Designing a minibinder for a bacterial Fe-S hydro-lyase domain

Let's begin with a tryptophan. It sits on a strand of our target, the tartrate dehydratase beta-type catalytic domain of a bacterial Fe-S hydro-lyase, in a site that also includes a methionine-bearing helix and glycine-rich loops. Facing it is a helical minibinder of 66 residues. Every structure and binding outcome here comes from computation, and none is measured.

The target is: MNPKKIYTPLDKETILSLNAGDKVFLSGVVYTLRDAAHKRLVELYDSHCPTKGKEEKNLLDISGQIVYYTGLTPLLQNGHSGAAGPTTSIRMDKYTPRLLDAGMVGMIGKGPRGLDVVRSIRDHQSIYFVTVGGAGAFLAQRIKKVEIVAFEDLGCEAVYRLSVEDFPLWVGVDSRGKTMWDTMLG

The starting binder is: LVSREEVDRAVAAGDPAEVEAVLERASHPDSLPSMDNFYAVLKTFARRFRGNPEIRAIVARYLRLF

Computed backbone of the complex, before any changes:
Amino acid sequence: MNPKKIYTPLDKETILSLNAGDKVFLSGVVYTLRDAAHKRLVELYDSHCPTKGKEEKNLLDISGQIVYYTGLTPLLQNGHSGAAGPTTSIRMDKYTPRLLDAGMVGMIGKGPRGLDVVRSIRDHQSIYFVTVGGAGAFLAQRIKKVEIVAFEDLGCEAVYRLSVEDFPLWVGVDSRGKTMWDTMLG
Amino acid sequence: LVSREEVDRAVAAGDPAEVEAVLERASHPDSLPSMDNFYAVLKTFARRFRGNPEIRAIVARYLRLF
């Protein structure tokens, strides 16, 4: 089967159409978040209440967005070579249900997820993609634009907005909660 | 890239060590064709060794590189 080309923002019809183990090429916008950025974003969301008399302008809104579990070095920030491979996704598991509640629609990482995250992905009709961790230089060629958008003090773990073209992914967990690992071995 | 002949030989032998050696060679992707090859090799071994728990455990371990 030919790999499907998909485009951000991903709509629900597209997400529902993808099956665990499918190969896709993603074009559009993704946001980078790894360990420190996840922690800070969740803490901000948990402390923020729009009805309590506090107004927080320019709070990063993850609703409708795809999050890529990676960090960038200054060299990669100019859109050229450098490591852009994913970090290990299971380290983000403790934050993932909260970000899905906030409207995150997809994630890109490596490796399997815990059962609570798989269940949360299913319950939100969201999607988890994988790419391979050893292919960082190859993946960097598919990143066409890099823009820092939040948490600049975190340096390489700041939140970057990436424009990607034909970024190669496999569906790790589909919107029904089926996983690439179980599907291959079933 | 791992060739069809290498995969077929490992399948015919049914040897967990040979399967692991093939998967180790396939698992160092430097390009998109190498990634596609690695995934295809995993799928082939998973299908051909459905009744072999030892080999399926090896396949499961390498699949975690995704």

From the binder's third helix, Leu32, Met35 and Tyr39 cover nonpolar target residues, including that tryptophan, Trp170, while Asp36 pairs with target Lys23. The fourth helix and terminal Phe66 also meet the target. We compare each variant with the template, the best design so far.

We first change Lys43 to Ala and Ala46 to Glu, and predicted affinity is far lower. Both original residues, on the third helix, rest against target Met184, and the variant has no reliable placement. Losing lysine's long carbon chain or bringing a charge beside methionine could be responsible.

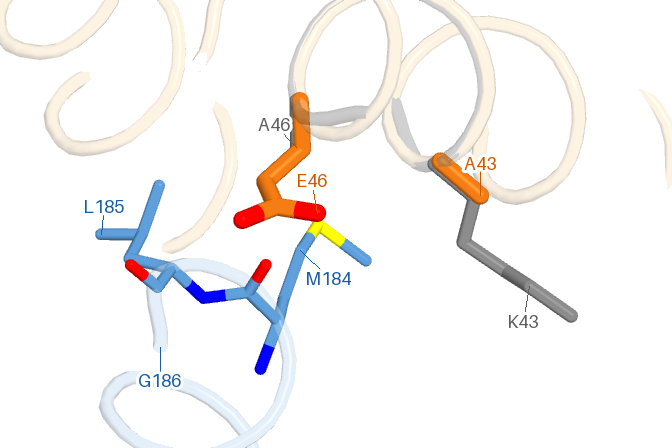
Lys43 to Ala and Ala46 to Glu are overlaid on the template pose near target Met184 and Leu185, with old side chains gray, new ones orange and target residues blue. Dashes in these pictures mark polar contacts in a single prediction; the text counts only contacts that most of the models share.

The variant with Leu32 to Asn and Phe66 to His is, by the model's reckoning, a much weaker binder. In the template, Leu32 lies against target Phe25, Phe138 and Pro168, and Phe66 against Val130, Val132, Trp170 and Met180. No convincing complex emerges, plausibly because polar groups suit neither greasy patch.

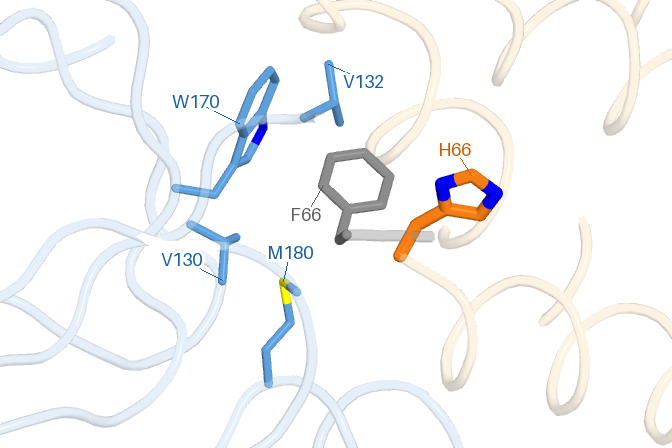
Phe66 to His is shown with target Val130, Val132, Trp170 and Met180.

With Leu63 to Trp and Arg64 to Leu, the binder's hold is expected to loosen sharply. On the fourth helix, Leu63 fits among target Met180, Trp181 and Met184, while Arg64 only grazes the target. Tryptophan may be too bulky, though the new geometry is uncertain.

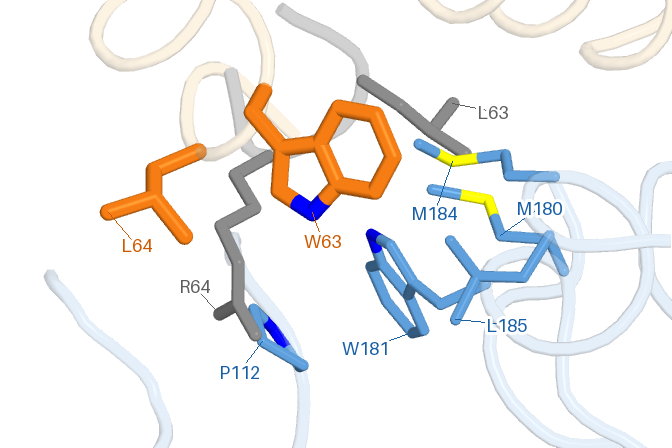
Leu63 to Trp and Arg64 to Leu appear with target Pro112, Trp181 and Met184.

Changing Asp30 to Thr and Ile58 to Thr yields a tighter predicted binder. Loop position 30 skims target Phe138 before and after, and position 58, on the fourth helix, makes no lasting contact, so the contacts don't explain the gain. Both threonines enter the template.

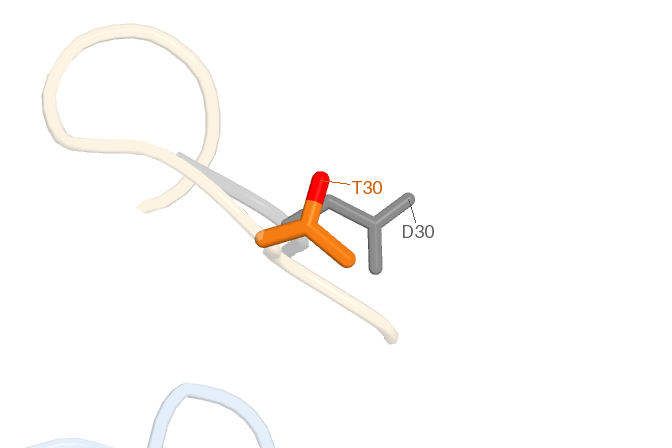
Asp30 to Thr is shown, with no target residue near enough to draw.

Leu42 to Tyr with Val59 to Met appears highly detrimental to modelled binding. The originals touch target Met184 and Leu185, respectively. The variant cannot be placed with confidence, perhaps because larger side chains crowd that target helix.

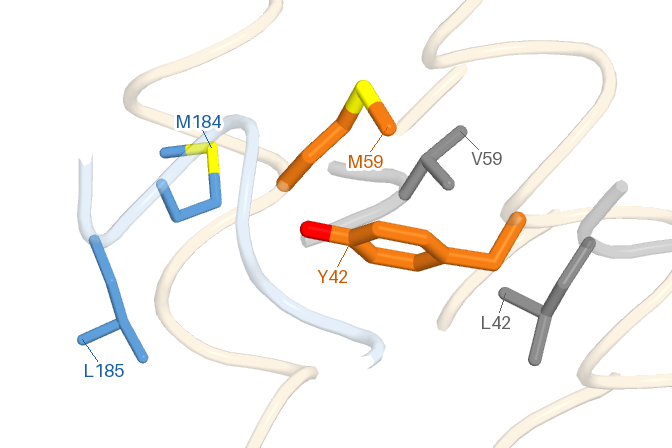
Leu42 to Tyr and Val59 to Met appear beside target Met184 and Leu185.

For Lys43 to Asp, Arg50 to Glu and Arg56 to Ile, computed affinity is far lower. In the template, Lys43 leans on target Met184, Arg50 brushes Gly186 from a loop, and Arg56 hydrogen-bonds to the Leu185 backbone. No dependable pose remains. Isoleucine's side chain cannot make that bond, but the large shift in charge may also matter.

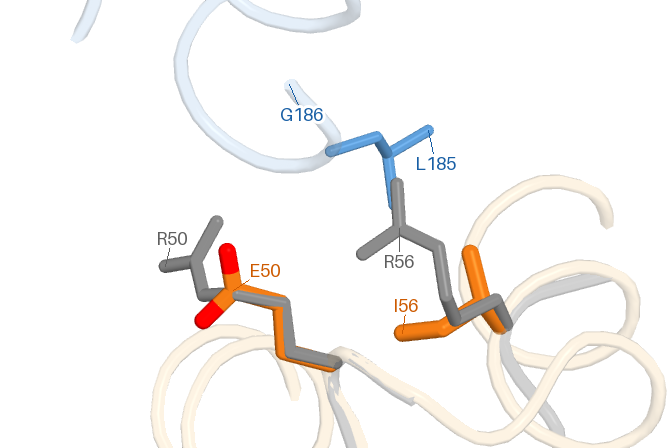
Arg56 to Ile and Arg50 to Glu are overlaid on the template pose near target Leu185 and Gly186.

Take Pro29 to Ile with Tyr39 to Phe, and the model reckons binding about equal. Loop position 29 adds target Ala135 to its Val132 contact. Phe39 loses tyrosine's hydrogen bond to the target's Gly21 backbone but still covers Trp170, Met180 and Met184, suggesting that the ring matters more than the hydroxyl. We keep the template.

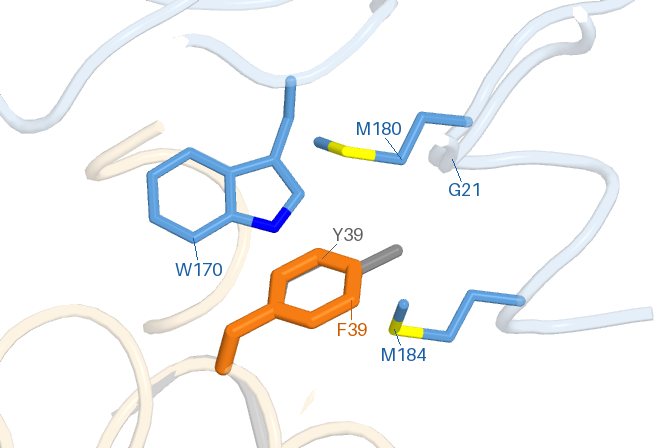
Tyr39 to Phe is shown with target Gly21, Trp170, Met180 and Met184.

Given Lys43 to Glu and Arg56 to Lys, the predicted grip stays about the same. Glu43 scarcely reaches target Met184, but Lys56 preserves both the packing and the backbone hydrogen bond at target Leu185. One long donor can apparently replace another. Neither change is carried forward.

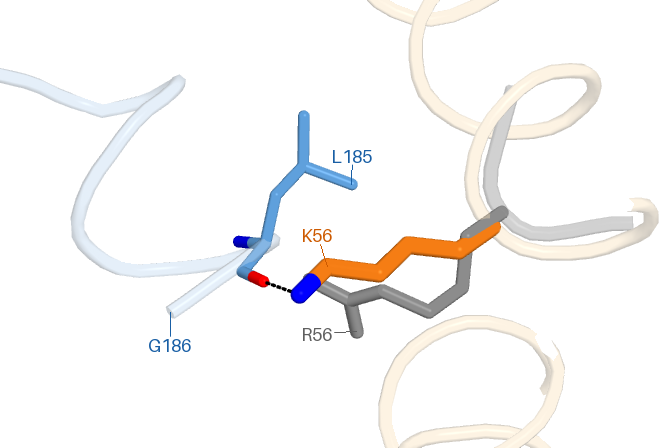
Arg56 to Lys appears beside target Leu185 and Gly186.

Applying Tyr39 to Ile and Arg64 to Ser gives a much looser binder in the model. Ile39 keeps target Met184 but loses Gly21, Trp170 and Met180, and Ser64 only brushes target Pro112, where arginine packs in this template. Isoleucine probably cannot span what a ring covers, though either change could contribute.

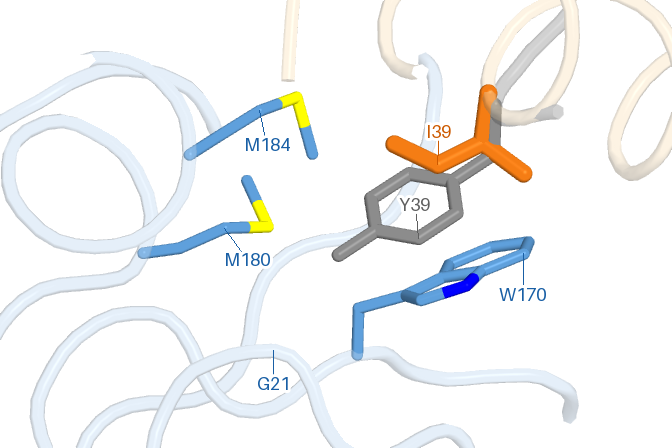
Tyr39 to Ile is shown with target Gly21, Trp170, Met180 and Met184.

Together, Leu32 to Phe, Asp36 to Glu and Leu63 to Met look very damaging to predicted binding. Phe32 trades target Phe138 for Pro3 and Trp170, Glu36 keeps the salt bridge, and Met63 loses target Met180. The binder's Tyr39 also loses its hydrogen bond, and Val59 its packing, so these conservative changes may shift the whole fit.

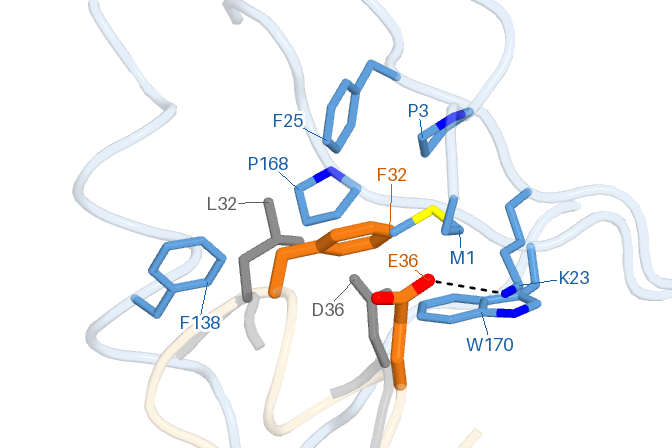
Leu32 to Phe and Asp36 to Glu appear among target Pro3, Lys23, Phe25, Phe138 and Trp170.

With Pro29 to Ala, Leu42 to Asn and Phe49 to Asn, predicted affinity is higher. Positions 29 and 42 now touch target Val132 and Met184 only lightly, and position 49 has no steady contact either way. The contacts offer no clear reason for the improvement. All three changes join the template.

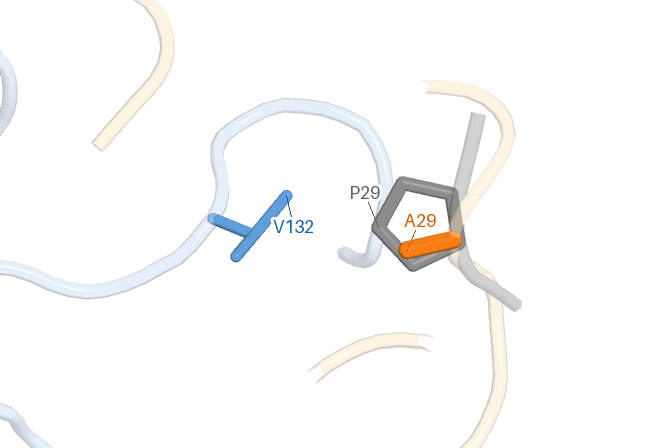
Pro29 to Ala is shown beside target Val132.

The variant with Glu18 to Leu, Tyr39 to Phe and Asn49 to Gly is computed to bind about as well as the template. Positions 18 and 49 stay off the interface, and Phe39 again keeps the ring contacts without the hydrogen bond. The template stands.

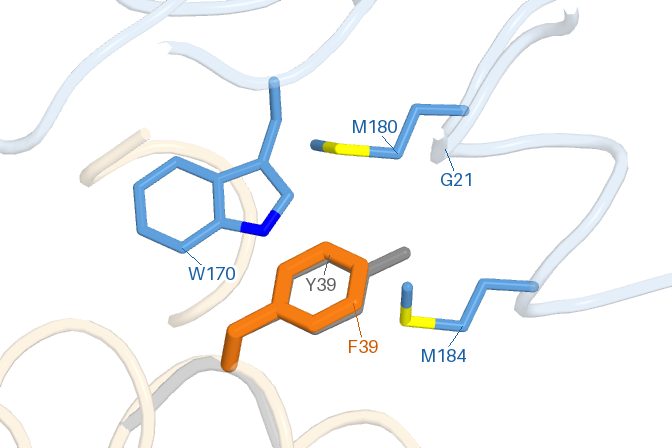
Tyr39 to Phe appears against target Gly21, Trp170, Met180 and Met184.

Introduce Met35 to Asp, Arg56 to Phe and Leu63 to Gln, and the modelled hold loosens greatly. The template's Met35 spans target Val132, Ala135, Phe138, Pro168 and Trp170, where burying a carboxylate should be costly. The other changes remove a donor and a nonpolar contact residue, and without a credible pose we cannot apportion blame.

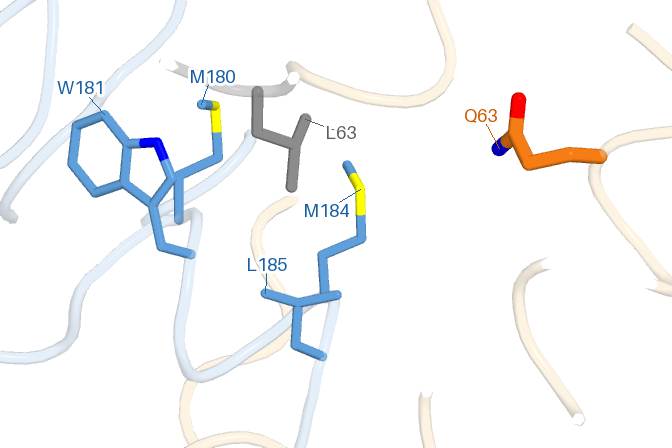
Leu63 to Gln is overlaid on the template pose near target Trp181, Met184 and Leu185.

Thr30 to Ile, Arg56 to Pro and Leu63 to Phe produce a far weaker predicted binder. Its placement is unresolved. Proline cannot supply arginine's bond to target Leu185 and may distort the fourth helix, while phenylalanine may fit poorly where leucine meets target Trp181 and Met184.

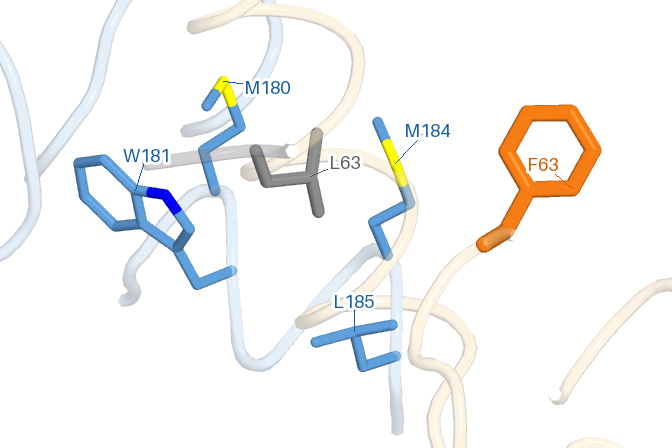
Leu63 to Phe is overlaid on the template pose beside target Trp181, Met184 and Leu185.

Ala29 to Pro with Tyr39 to Arg appears severely harmful to computed binding, and no trustworthy pose is found. Earlier templates carry Pro29, so suspicion falls on arginine, which brings a charge to the nonpolar patch at target Trp170, Met180 and Met184.

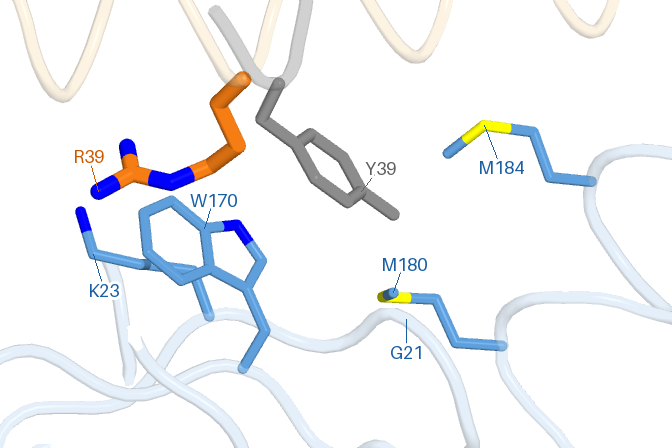
Tyr39 to Arg is overlaid on the template pose near target Lys23, Trp170, Met180 and Met184.

For Lys43 to Asp with Arg56 to Asn, expected affinity is much lower. Position 43 moves from target Met184 to Gly134, suggesting that the binder sits differently, and Asn56 has no stable contact. Asparagine can donate a hydrogen bond but may be too short to reach target Leu185.

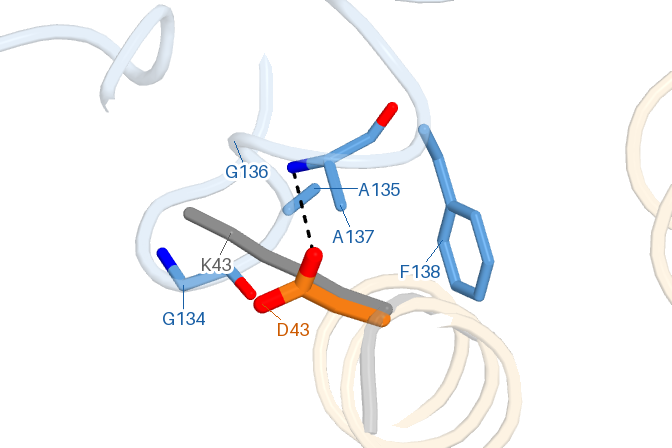
Lys43 to Asp appears near target Gly134 through Phe138, with the old binder overlaid on the new pose.

The Tyr39 to Arg, Leu63 to Tyr and Leu65 to Tyr variant is, in the model's estimate, a far weaker binder. Arg39 loses target Gly21 and Met184, Tyr63 loses its backbone bond to target Trp181, and Tyr65 keeps a backbone bond to target Gly133. Binder positions 56, 59 and 63 all leave target Leu185, as though the fourth helix were displaced.

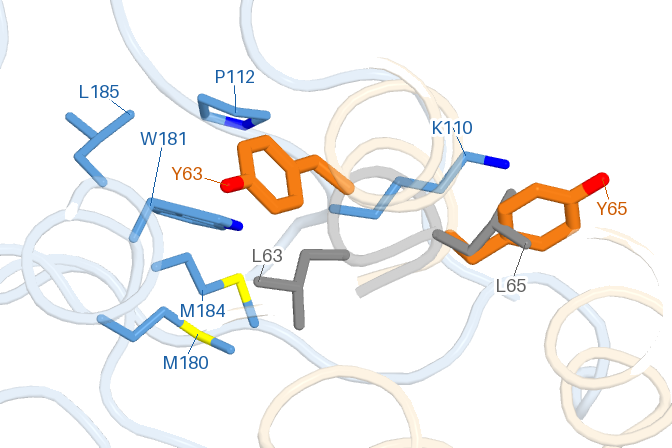
Leu63 to Tyr and Leu65 to Tyr appear with target Pro112, Trp181, Met184 and Leu185.

With Asp36 to Pro and Phe66 to Lys, the predicted hold slackens drastically, leaving no well-defined complex. Proline cannot pair with target Lys23 and may disrupt the third helix, while lysine would put a charge in the ring's nonpolar pocket.

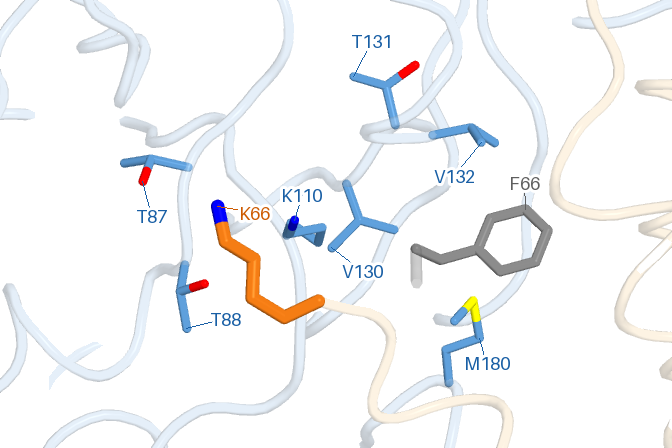
Phe66 to Lys is overlaid on the template pose near target Lys110, Val130, Val132 and Met180.

The best design overall carries Pro29 to Ala, Asp30 to Thr, Leu42 to Asn, Phe49 to Asn and Ile58 to Thr. It is predicted to bind far better than the start, with a confidently modelled interface.

Its sequence is: LVSREEVDRAVAAGDPAEVEAVLERASHATSLPSMDNFYAVNKTFARRNRGNPEIRATVARYLRLF

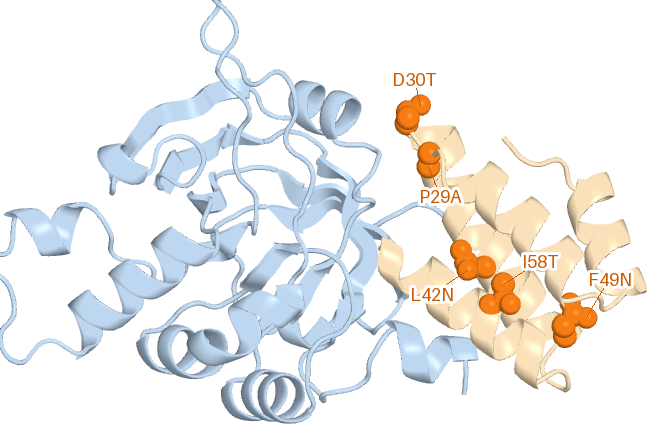
The final complex shows the target in pale blue, the binder in pale orange and the changed side chains as orange spheres.

So what does this target want? Because the changes come in groups, each position's preference is an inference. The predictions favor nonpolar binder residues across the site: leucine at 32 and methionine at 35 by target Phe138 and Pro168, tyrosine or phenylalanine at 39 over target Trp170, leucine at 63 against target Trp181 and Met184, and phenylalanine at 66 by target Val130 and Val132. They also favor keeping the binder's Asp36 opposite target Lys23, and a long donor, arginine or lysine, at 56 for the target's Leu185 backbone.

They disfavor charged or polar replacements in that nonpolar core, aromatic bulk at 63, and proline within the contacting helices. The predicted gains come with small or polar residues at the margins and away from the interface, while the central side chains stay as they are.